# Interface mutants of a minibinder against a DUF1877 protein

Target, a DUF1877 domain-containing protein from Actinomycetes: MGMVLSFVRVTPKQLDQALEDPELAEELAEDEDAASCYLDKAWAGIQFLLDEAEVLVDIYEDGEALDEEATLFGWDPDQVAYAAEAFAEMPADKLAEFFDPKKMSEQEVYPQRHLWGADDRDYLVENYRQLAEFFKESTAKGAGLIRAFSF

Starting binder, 89 residues: QDDDDDDKDDRARFRQKFYQKQAYKQKKMKELRGFLIKLKKGELSDEEREQMRELAEALLEFLEENDDYFGPIFGFYKFKLARILEELQ

Predicted structure:
Amino acid sequence: MGMVLSFVRVTPKQLDQALEDPELAEELAEDEDAASCYLDKAWAGIQFLLDEAEVLVDIYEDGEALDEEATLFGWDPDQVAYAAEAFAEMPADKLAEFFDPKKMSEQEVYPQRHLWGADDRDYLVENYRQLAEFFKESTAKGAGLIRAFSF
Amino acid sequence: QDDDDDDKDDRARFRQKFYQKQAYKQKKMKELRGFLIKLKKGELSDEEREQMRELAEALLEFLEENDDYFGPIFGFYKFKLARILEELQ
């Protein structure tokens, strides 16, 4: 079992309600009919690349906590739009130039003890491409997001 | 361990303690991000610079003290915080 991160699309009204109601936030995050982006275990590798590229988006830490355990975070439409623009300005092939498996292994980028190698590059790049497209679609709809993290 | 003997109670206790500590880490990381944005814009005052240094030092200490909980997931944060502290010299 690994530590995985996902985003679920919500309306601005749903997000406003979720900010006041943790049970609703959880229901929205678990809605199988909602549009979602599943990053699996790629989130930390993607974040390492974003940090190296000086893209000021933190896919784990940004947003507002929706629960006391800080496992669900709400991203309002303005935050989604900002990140979507940042990702658009850093296409997947340019972000991939920051892939450095030796540095990632030495810095213990999650998964810890994973020996990052050349084969991991396409895994990170494809997940980033899906993430960037999801944010682009979400901001075009004026949507918010709920970020879910679990293990 | 591989035969699915019950690590479940230990995992549940680990998760509970992880979440108790997570709220503090998340709040402080968010504050640090706010300072980082100001730093990159050249808008960080001298007082805010000192507050940012103190915050980054406290976060690094917190991660070290709780390495059992955060090391597996966020070990790379220690390198990130060290870079920030070096920039704030």

The site combined an acidic stretch of the target, from Asp51 to Glu69, with the aromatic residues Trp43, Phe48, Tyr60, Phe73, Phe149 and Phe151 and a segment around Gln107. The binder met it with two helices. All structures and binding outcomes here were computed, and none was measured experimentally. Each mutant was built on the working design, the best one up to that point, and compared with it.

## Helix 1 and the acidic loops

The first mutant had alanine in place of Tyr19, which had rested against target Glu69, Thr71 and Phe151. Once this mutation was made, the binder was predicted to bind more tightly, and it was retained. Ala19 touched only Glu69, while binder Gln22 and Gln26 found new hydrogen bonds to target Glu61 and Gly63. Removing the ring may have let the helix settle against the loop.

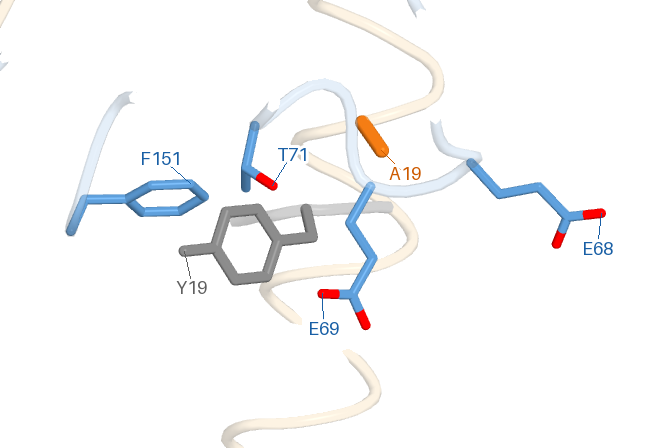
Alanine in place of Tyr19 near target Glu69, Thr71 and Phe151, with the old side chain gray, the new one orange and target residues blue. In every panel, a dashed line is a polar contact in that particular model; the description keeps to bonds found in a majority of the models.

Next came arginine in place of Ala23, which had no stable contact, and histidine in place of Gln26, which had touched target Phe73 and hydrogen-bonded to the backbone of Glu61 and Gly63. Predicted binding improved, and both were carried forward. Arg23 formed a salt bridge with target Glu68 and hydrogen bonds to the backbone there and at Asp67. His26 kept the glutamine's contacts and also lay against Glu61. Either added charge complementarity or closer packing could have been responsible.

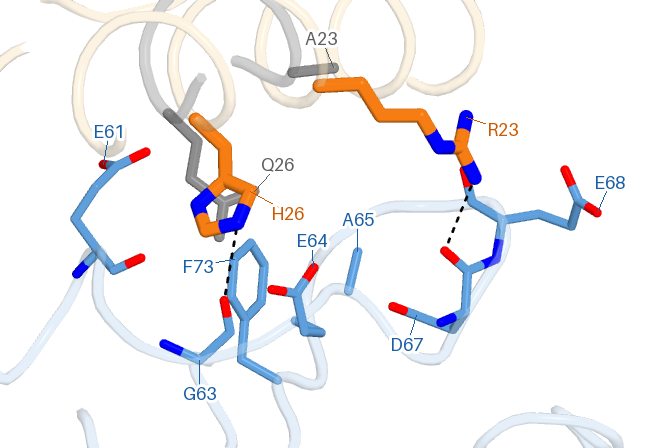
Arginine in place of Ala23 and histidine in place of Gln26, with target Glu61, Gly63, Asp67, Glu68 and Phe73.

Another mutant had lysine in place of both Gln22 and His26, and tyrosine in place of Lys40. Gln22 had contacted target Tyr60, Glu61 and Ala70, His26 had held the Glu61 loop, and Lys40 had reached Glu54 and Leu56. In the model, these mutations appeared to compromise binding severely, and they were dropped. No reliable binding arrangement emerged, leaving the cause unresolved, but extra positive charge evidently did not guarantee a fit to this acidic surface.

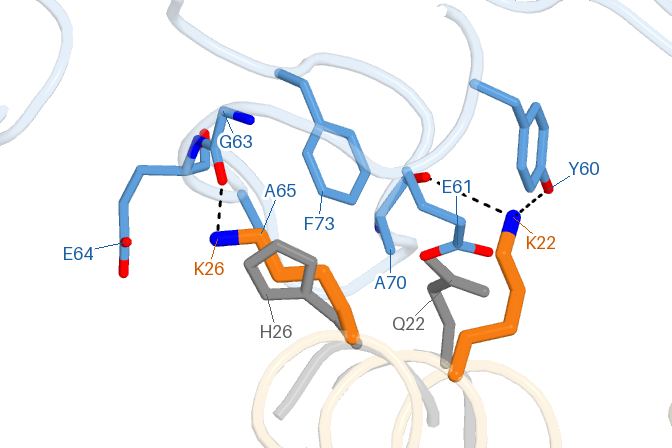
Lysine in place of Gln22 and His26, with target Tyr60, Glu61, Gly63, Ala70 and Phe73.

Arginine in place of Met29, which had lain against target Glu61, was paired with histidine in place of Phe79, a helix 2 residue touching target Gln107. Predicted affinity stood far below that of the working design, and neither was kept. Again the model could not place the binder with confidence, so contacts offered no explanation.

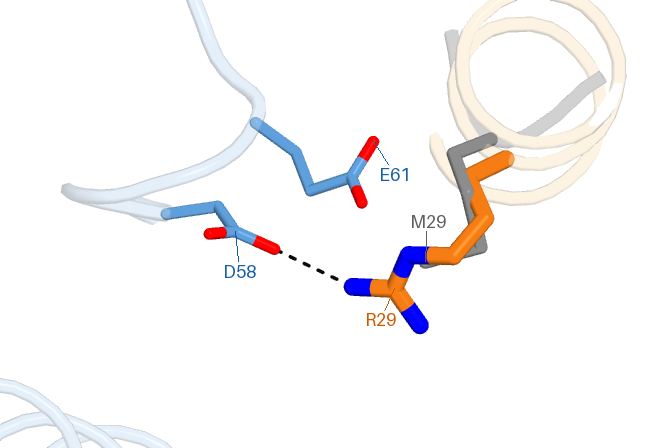
Arginine in place of Met29, with target Asp58 and Glu61.

Asparagine in place of Ala19, which touched target Glu69, was combined with aspartate in place of Gln22, the partner of target Tyr60, Glu61 and Ala70. The complex was expected to form less readily, and the pair was discarded. Neither new residue held a lasting contact, and binder Phe18 left target Phe151. Aspartate, shorter than glutamine and negatively charged, was plausibly a poor neighbor for Glu61.

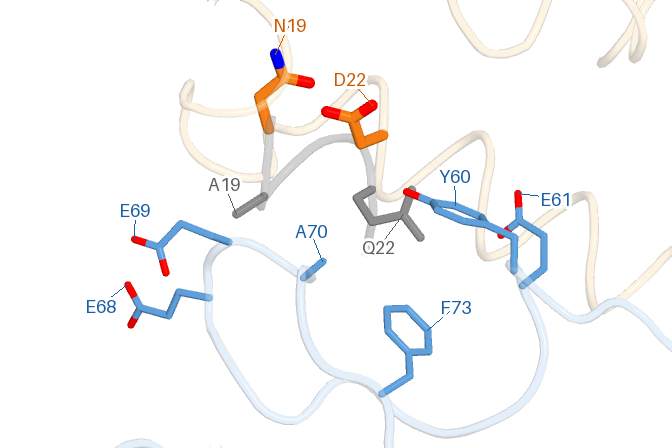
Asparagine in place of Ala19 and aspartate in place of Gln22, with target Tyr60, Glu61, Glu69 and Ala70.

## Where both helices meet the target

One mutant had tyrosine in place of both Met29, beside target Glu61, and Phe76, which touched target Gln47 and Val109. With these in place, the binder was predicted to hold the target more tightly, and this became the working design. Tyr29 lay against target Asp58 and Glu61 and hydrogen-bonded to Asp58. Tyr76 sat against target Phe48, Asp51 and Val109 and hydrogen-bonded to Asp51. A ring bearing a hydroxyl probably suited surfaces that offered both packing and a carboxylate, although the two contributions were not separated.

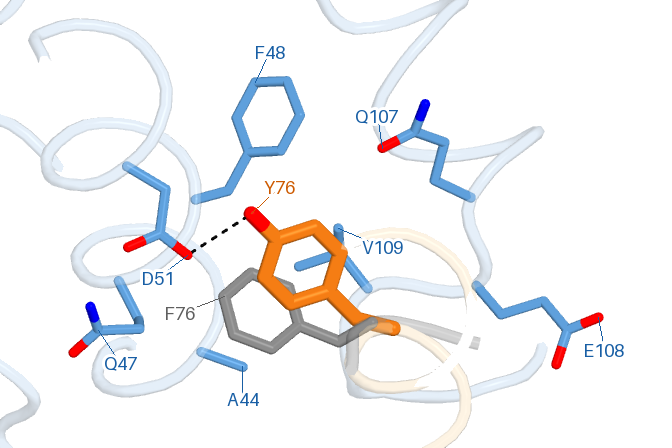
Tyrosine in place of Phe76, with target Gln47, Phe48, Asp51 and Val109.

Lysine in place of Arg23, by then hydrogen-bonded to the backbone of target Glu68, accompanied threonine in place of Phe79, which covered target Gln107 and Glu108. Modelled binding deteriorated, and both were set aside. Lys23 exchanged the backbone bond for a salt bridge to Glu68, and Thr79 reached only Gln107. The salt bridge apparently could not make up for the lost contacts.

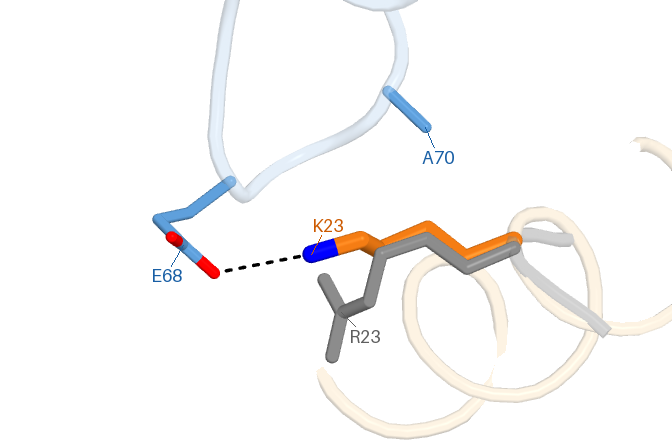
Lysine in place of Arg23, with target Glu68 and Ala70.

The next mutant had glutamate in place of Gln20, leucine in place of Pro72 and glutamine in place of Tyr77. Gln20 had no stable contact, Pro72 grazed target Tyr110 and Gln112, and Tyr77 hydrogen-bonded to target Asp58 and touched Glu61. The combination appeared to boost predicted binding, and all three were retained. Glu20 still made no lasting contact, Leu72 rested on Gln112, and Gln77 hydrogen-bonded to Glu61. Binder Ile73 also reached target Tyr110, so better seating of helix 2 may have contributed.

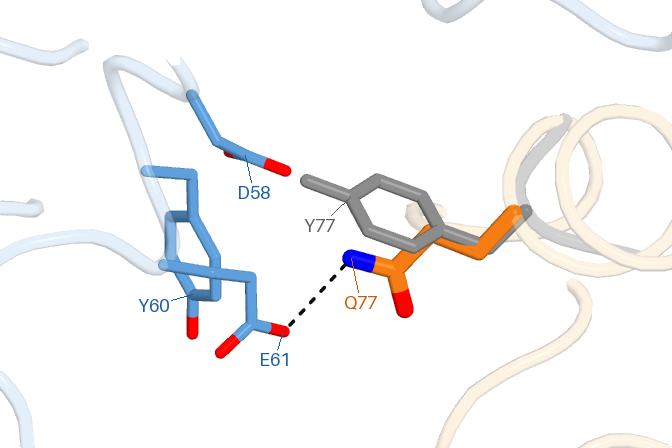
Glutamine in place of Tyr77, with target Asp58, Tyr60 and Glu61.

Proline in place of Leu72 and tyrosine in place of Gln77 were then restored, together with alanine in place of Arg23. The outgoing residues had contacted target Gln112, Glu61 and Glu68, respectively. Computed affinity fell below that of the working design, which was left unchanged. Ala23 had no steady partner, Pro72 only brushed the target, and Tyr77 touched Glu61 without a hydrogen bond. Binder Ile73 lost target Tyr110 and Phe151. This was consistent with a benefit from Leu72 or Gln77, but the loss of Arg23 confounded the comparison.

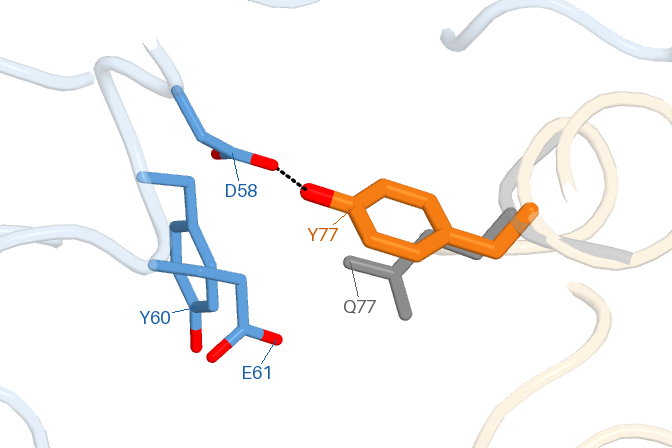
Tyrosine in place of Gln77, with target Asp58, Tyr60 and Glu61.

## The aromatic contacts and their surroundings

Isoleucine in place of Leu36, which only skimmed target Leu56, was paired with leucine in place of Phe79, the partner of target Gln107 and Glu108. The complex was predicted to form much less readily, and neither was kept. Ile36 remained peripheral, while Leu79, like threonine earlier, touched Gln107 alone. A flat ring may have been needed to span both residues, though an effect of the branched isoleucine on helix 1 was also possible.

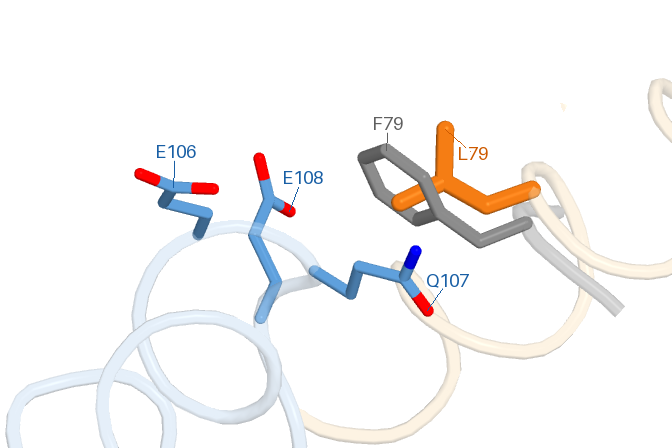
Leucine in place of Phe79, with target Glu106, Gln107 and Glu108.

Tyrosine in place of Phe74 altered a ring nestled among target Trp43, Tyr60 and Phe149. Once it was introduced, the modelled binder bound far more loosely, and Phe74 was kept. Tyr74 hydrogen-bonded to Tyr60 but lost Trp43 and Phe149, and binder Gln22 lost Tyr60 and Glu61. This aromatic pocket seemingly could not take a hydroxyl without displacing the ring, unlike the more polar site of binder Tyr76.

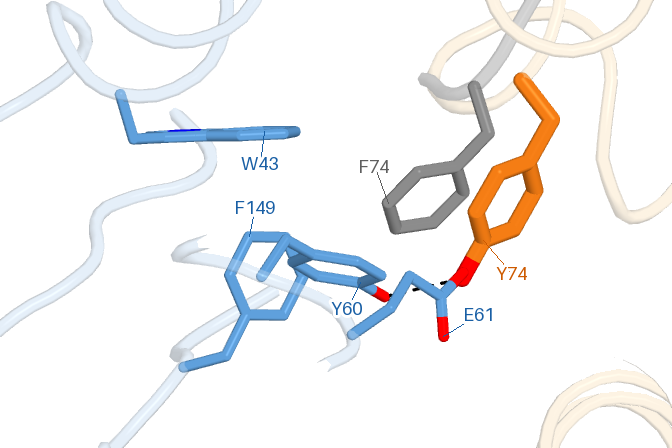
Tyrosine in place of Phe74, with target Trp43, Tyr60 and Phe149.

Alanine in place of Lys40 came with histidine in place of Gly75. The lysine had lightly touched target Glu54 and Leu56, and the glycine target Gln107 and Glu108. Predicted binding weakened, and the pair was dropped. Ala40 stayed marginal and His75 lay against Glu108, but binder Arg15, His26 and Ile73 each lost packing. The added bulk may have shifted the binder, or the lysine's charge may have mattered.

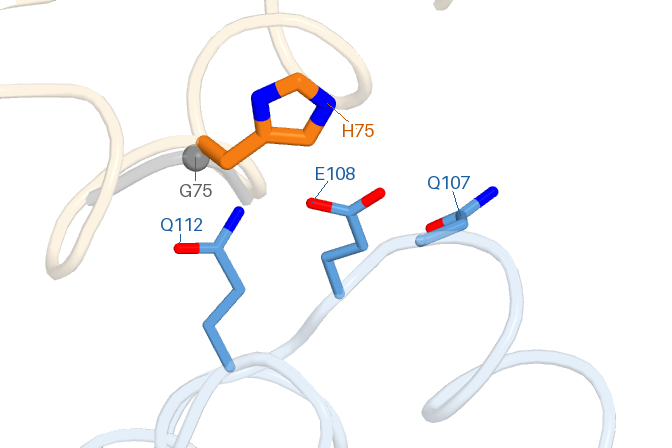
Histidine in place of Gly75, with target Gln107, Glu108 and Gln112.

Leucine in place of Phe14 changed one of the residues surrounding target Phe151. In the model it appeared to impair binding, and it was not adopted. Leu14 made no stable contact, and binder Arg15 also stopped packing against Phe151. Hydrophobicity alone was apparently insufficient without the reach of the ring.

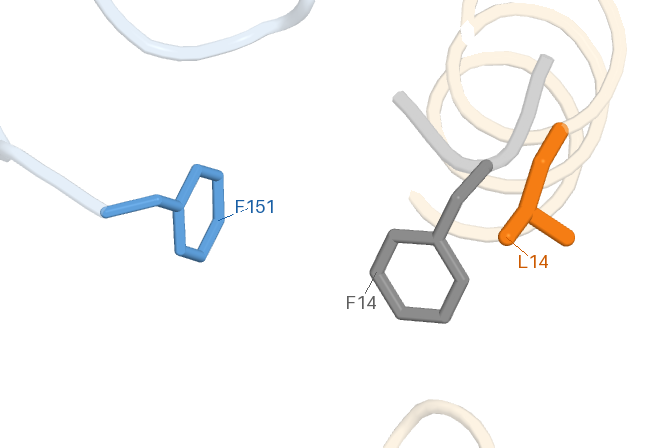
Leucine in place of Phe14, with target Phe151.

Histidine in place of Phe18, another partner of target Phe151, was combined with methionine in place of Phe79, over target Gln107 and Glu108. Predicted affinity stood far below that of the working design, and both were rejected. His18 lost Phe151, and Met79 retained only Gln107. The smaller, polar histidine and the flexible methionine were probably poor substitutes for phenyl rings, though neither was tested alone.

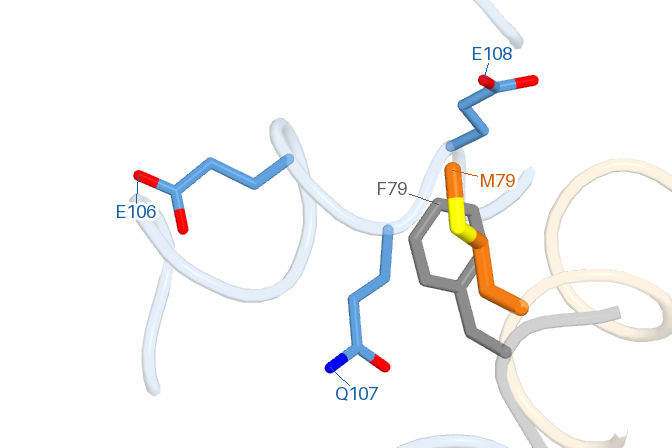
Methionine in place of Phe79, with target Glu106, Gln107 and Glu108.

## Salt bridges to the acidic stretch

Leucine in place of Lys80 changed a residue that formed salt bridges with target Asp51 and Asp58. The complex was expected to form less readily, and the lysine was kept. Leu80 still touched Asp51 but could pair with neither carboxylate, which suggested that the charge mattered beyond the packing.

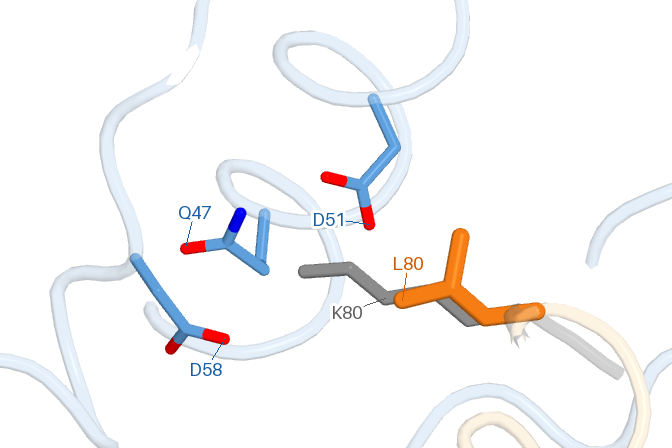
Leucine in place of Lys80, with target Gln47, Asp51 and Asp58.

Asparagine in place of Gln22, which contacted target Tyr60, Glu61 and Ala70, was paired with glutamate in place of Arg33, which bound target Asp62 and the Leu56 backbone. With both in place, the binder was predicted to bind far more loosely, and they were discarded. Asn22 made only a hydrogen bond to Tyr60, and Glu33 set a negative charge beside Asp62. Repulsion and shorter reach may both have contributed.

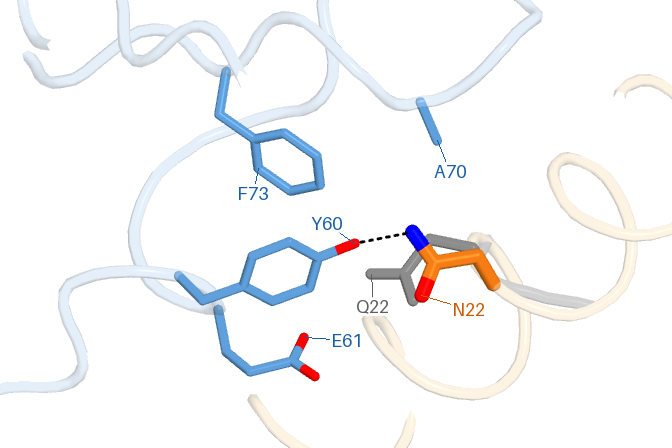
Asparagine in place of Gln22, with target Tyr60, Glu61 and Ala70.

## The whole interface

The best design carried Ala19, Glu20, Arg23, His26, Tyr29, Leu72, Tyr76 and Gln77. Its predicted binding was far better than that of the starting binder, and its interface was modelled with confidence.

Final binder: QDDDDDDKDDRARFRQKFAEKQRYKHKKYKELRGFLIKLKKGELSDEEREQMRELAEALLEFLEENDDYFGLIFGYQKFKLARILEELQ

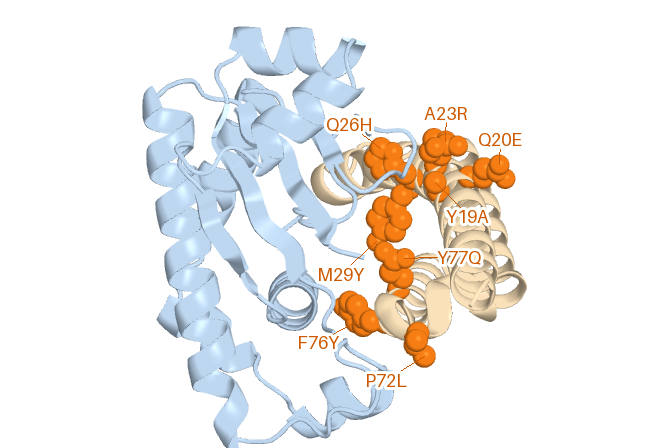
The final complex, with the target pale blue, the binder pale orange and side chains that differ from the start as orange spheres.

The predictions favored a binder with nonpolar rings against the target's aromatic residues: Phe74 among target Trp43, Tyr60 and Phe149, and Phe14 and Phe18 around target Phe151. Along the acidic stretch they favored well-placed positive charges, namely binder Lys80 at target Asp51 and Asp58 and probably binder Arg33 at target Asp62. A small residue was preferred at binder position 19.

Other preferences rested on combined mutations and were less certain. They included binder Gln22, His26, Tyr29 and Gln77 around target Glu61, binder Arg23 at target Glu68, and binder Tyr76 at target Asp51. Binder Leu72 and Phe79 appeared to suit the target segment from Gln107 to Gln112, and every mutant lacking Phe79 fared worse.

The predictions argued against a hydroxyl on the ring at binder position 74 and against leucine at 14 or 80. More tentatively, they disfavored acidic residues at 22 or 33 and basic residues at 22, 26 or 29 added merely to match the target's charge.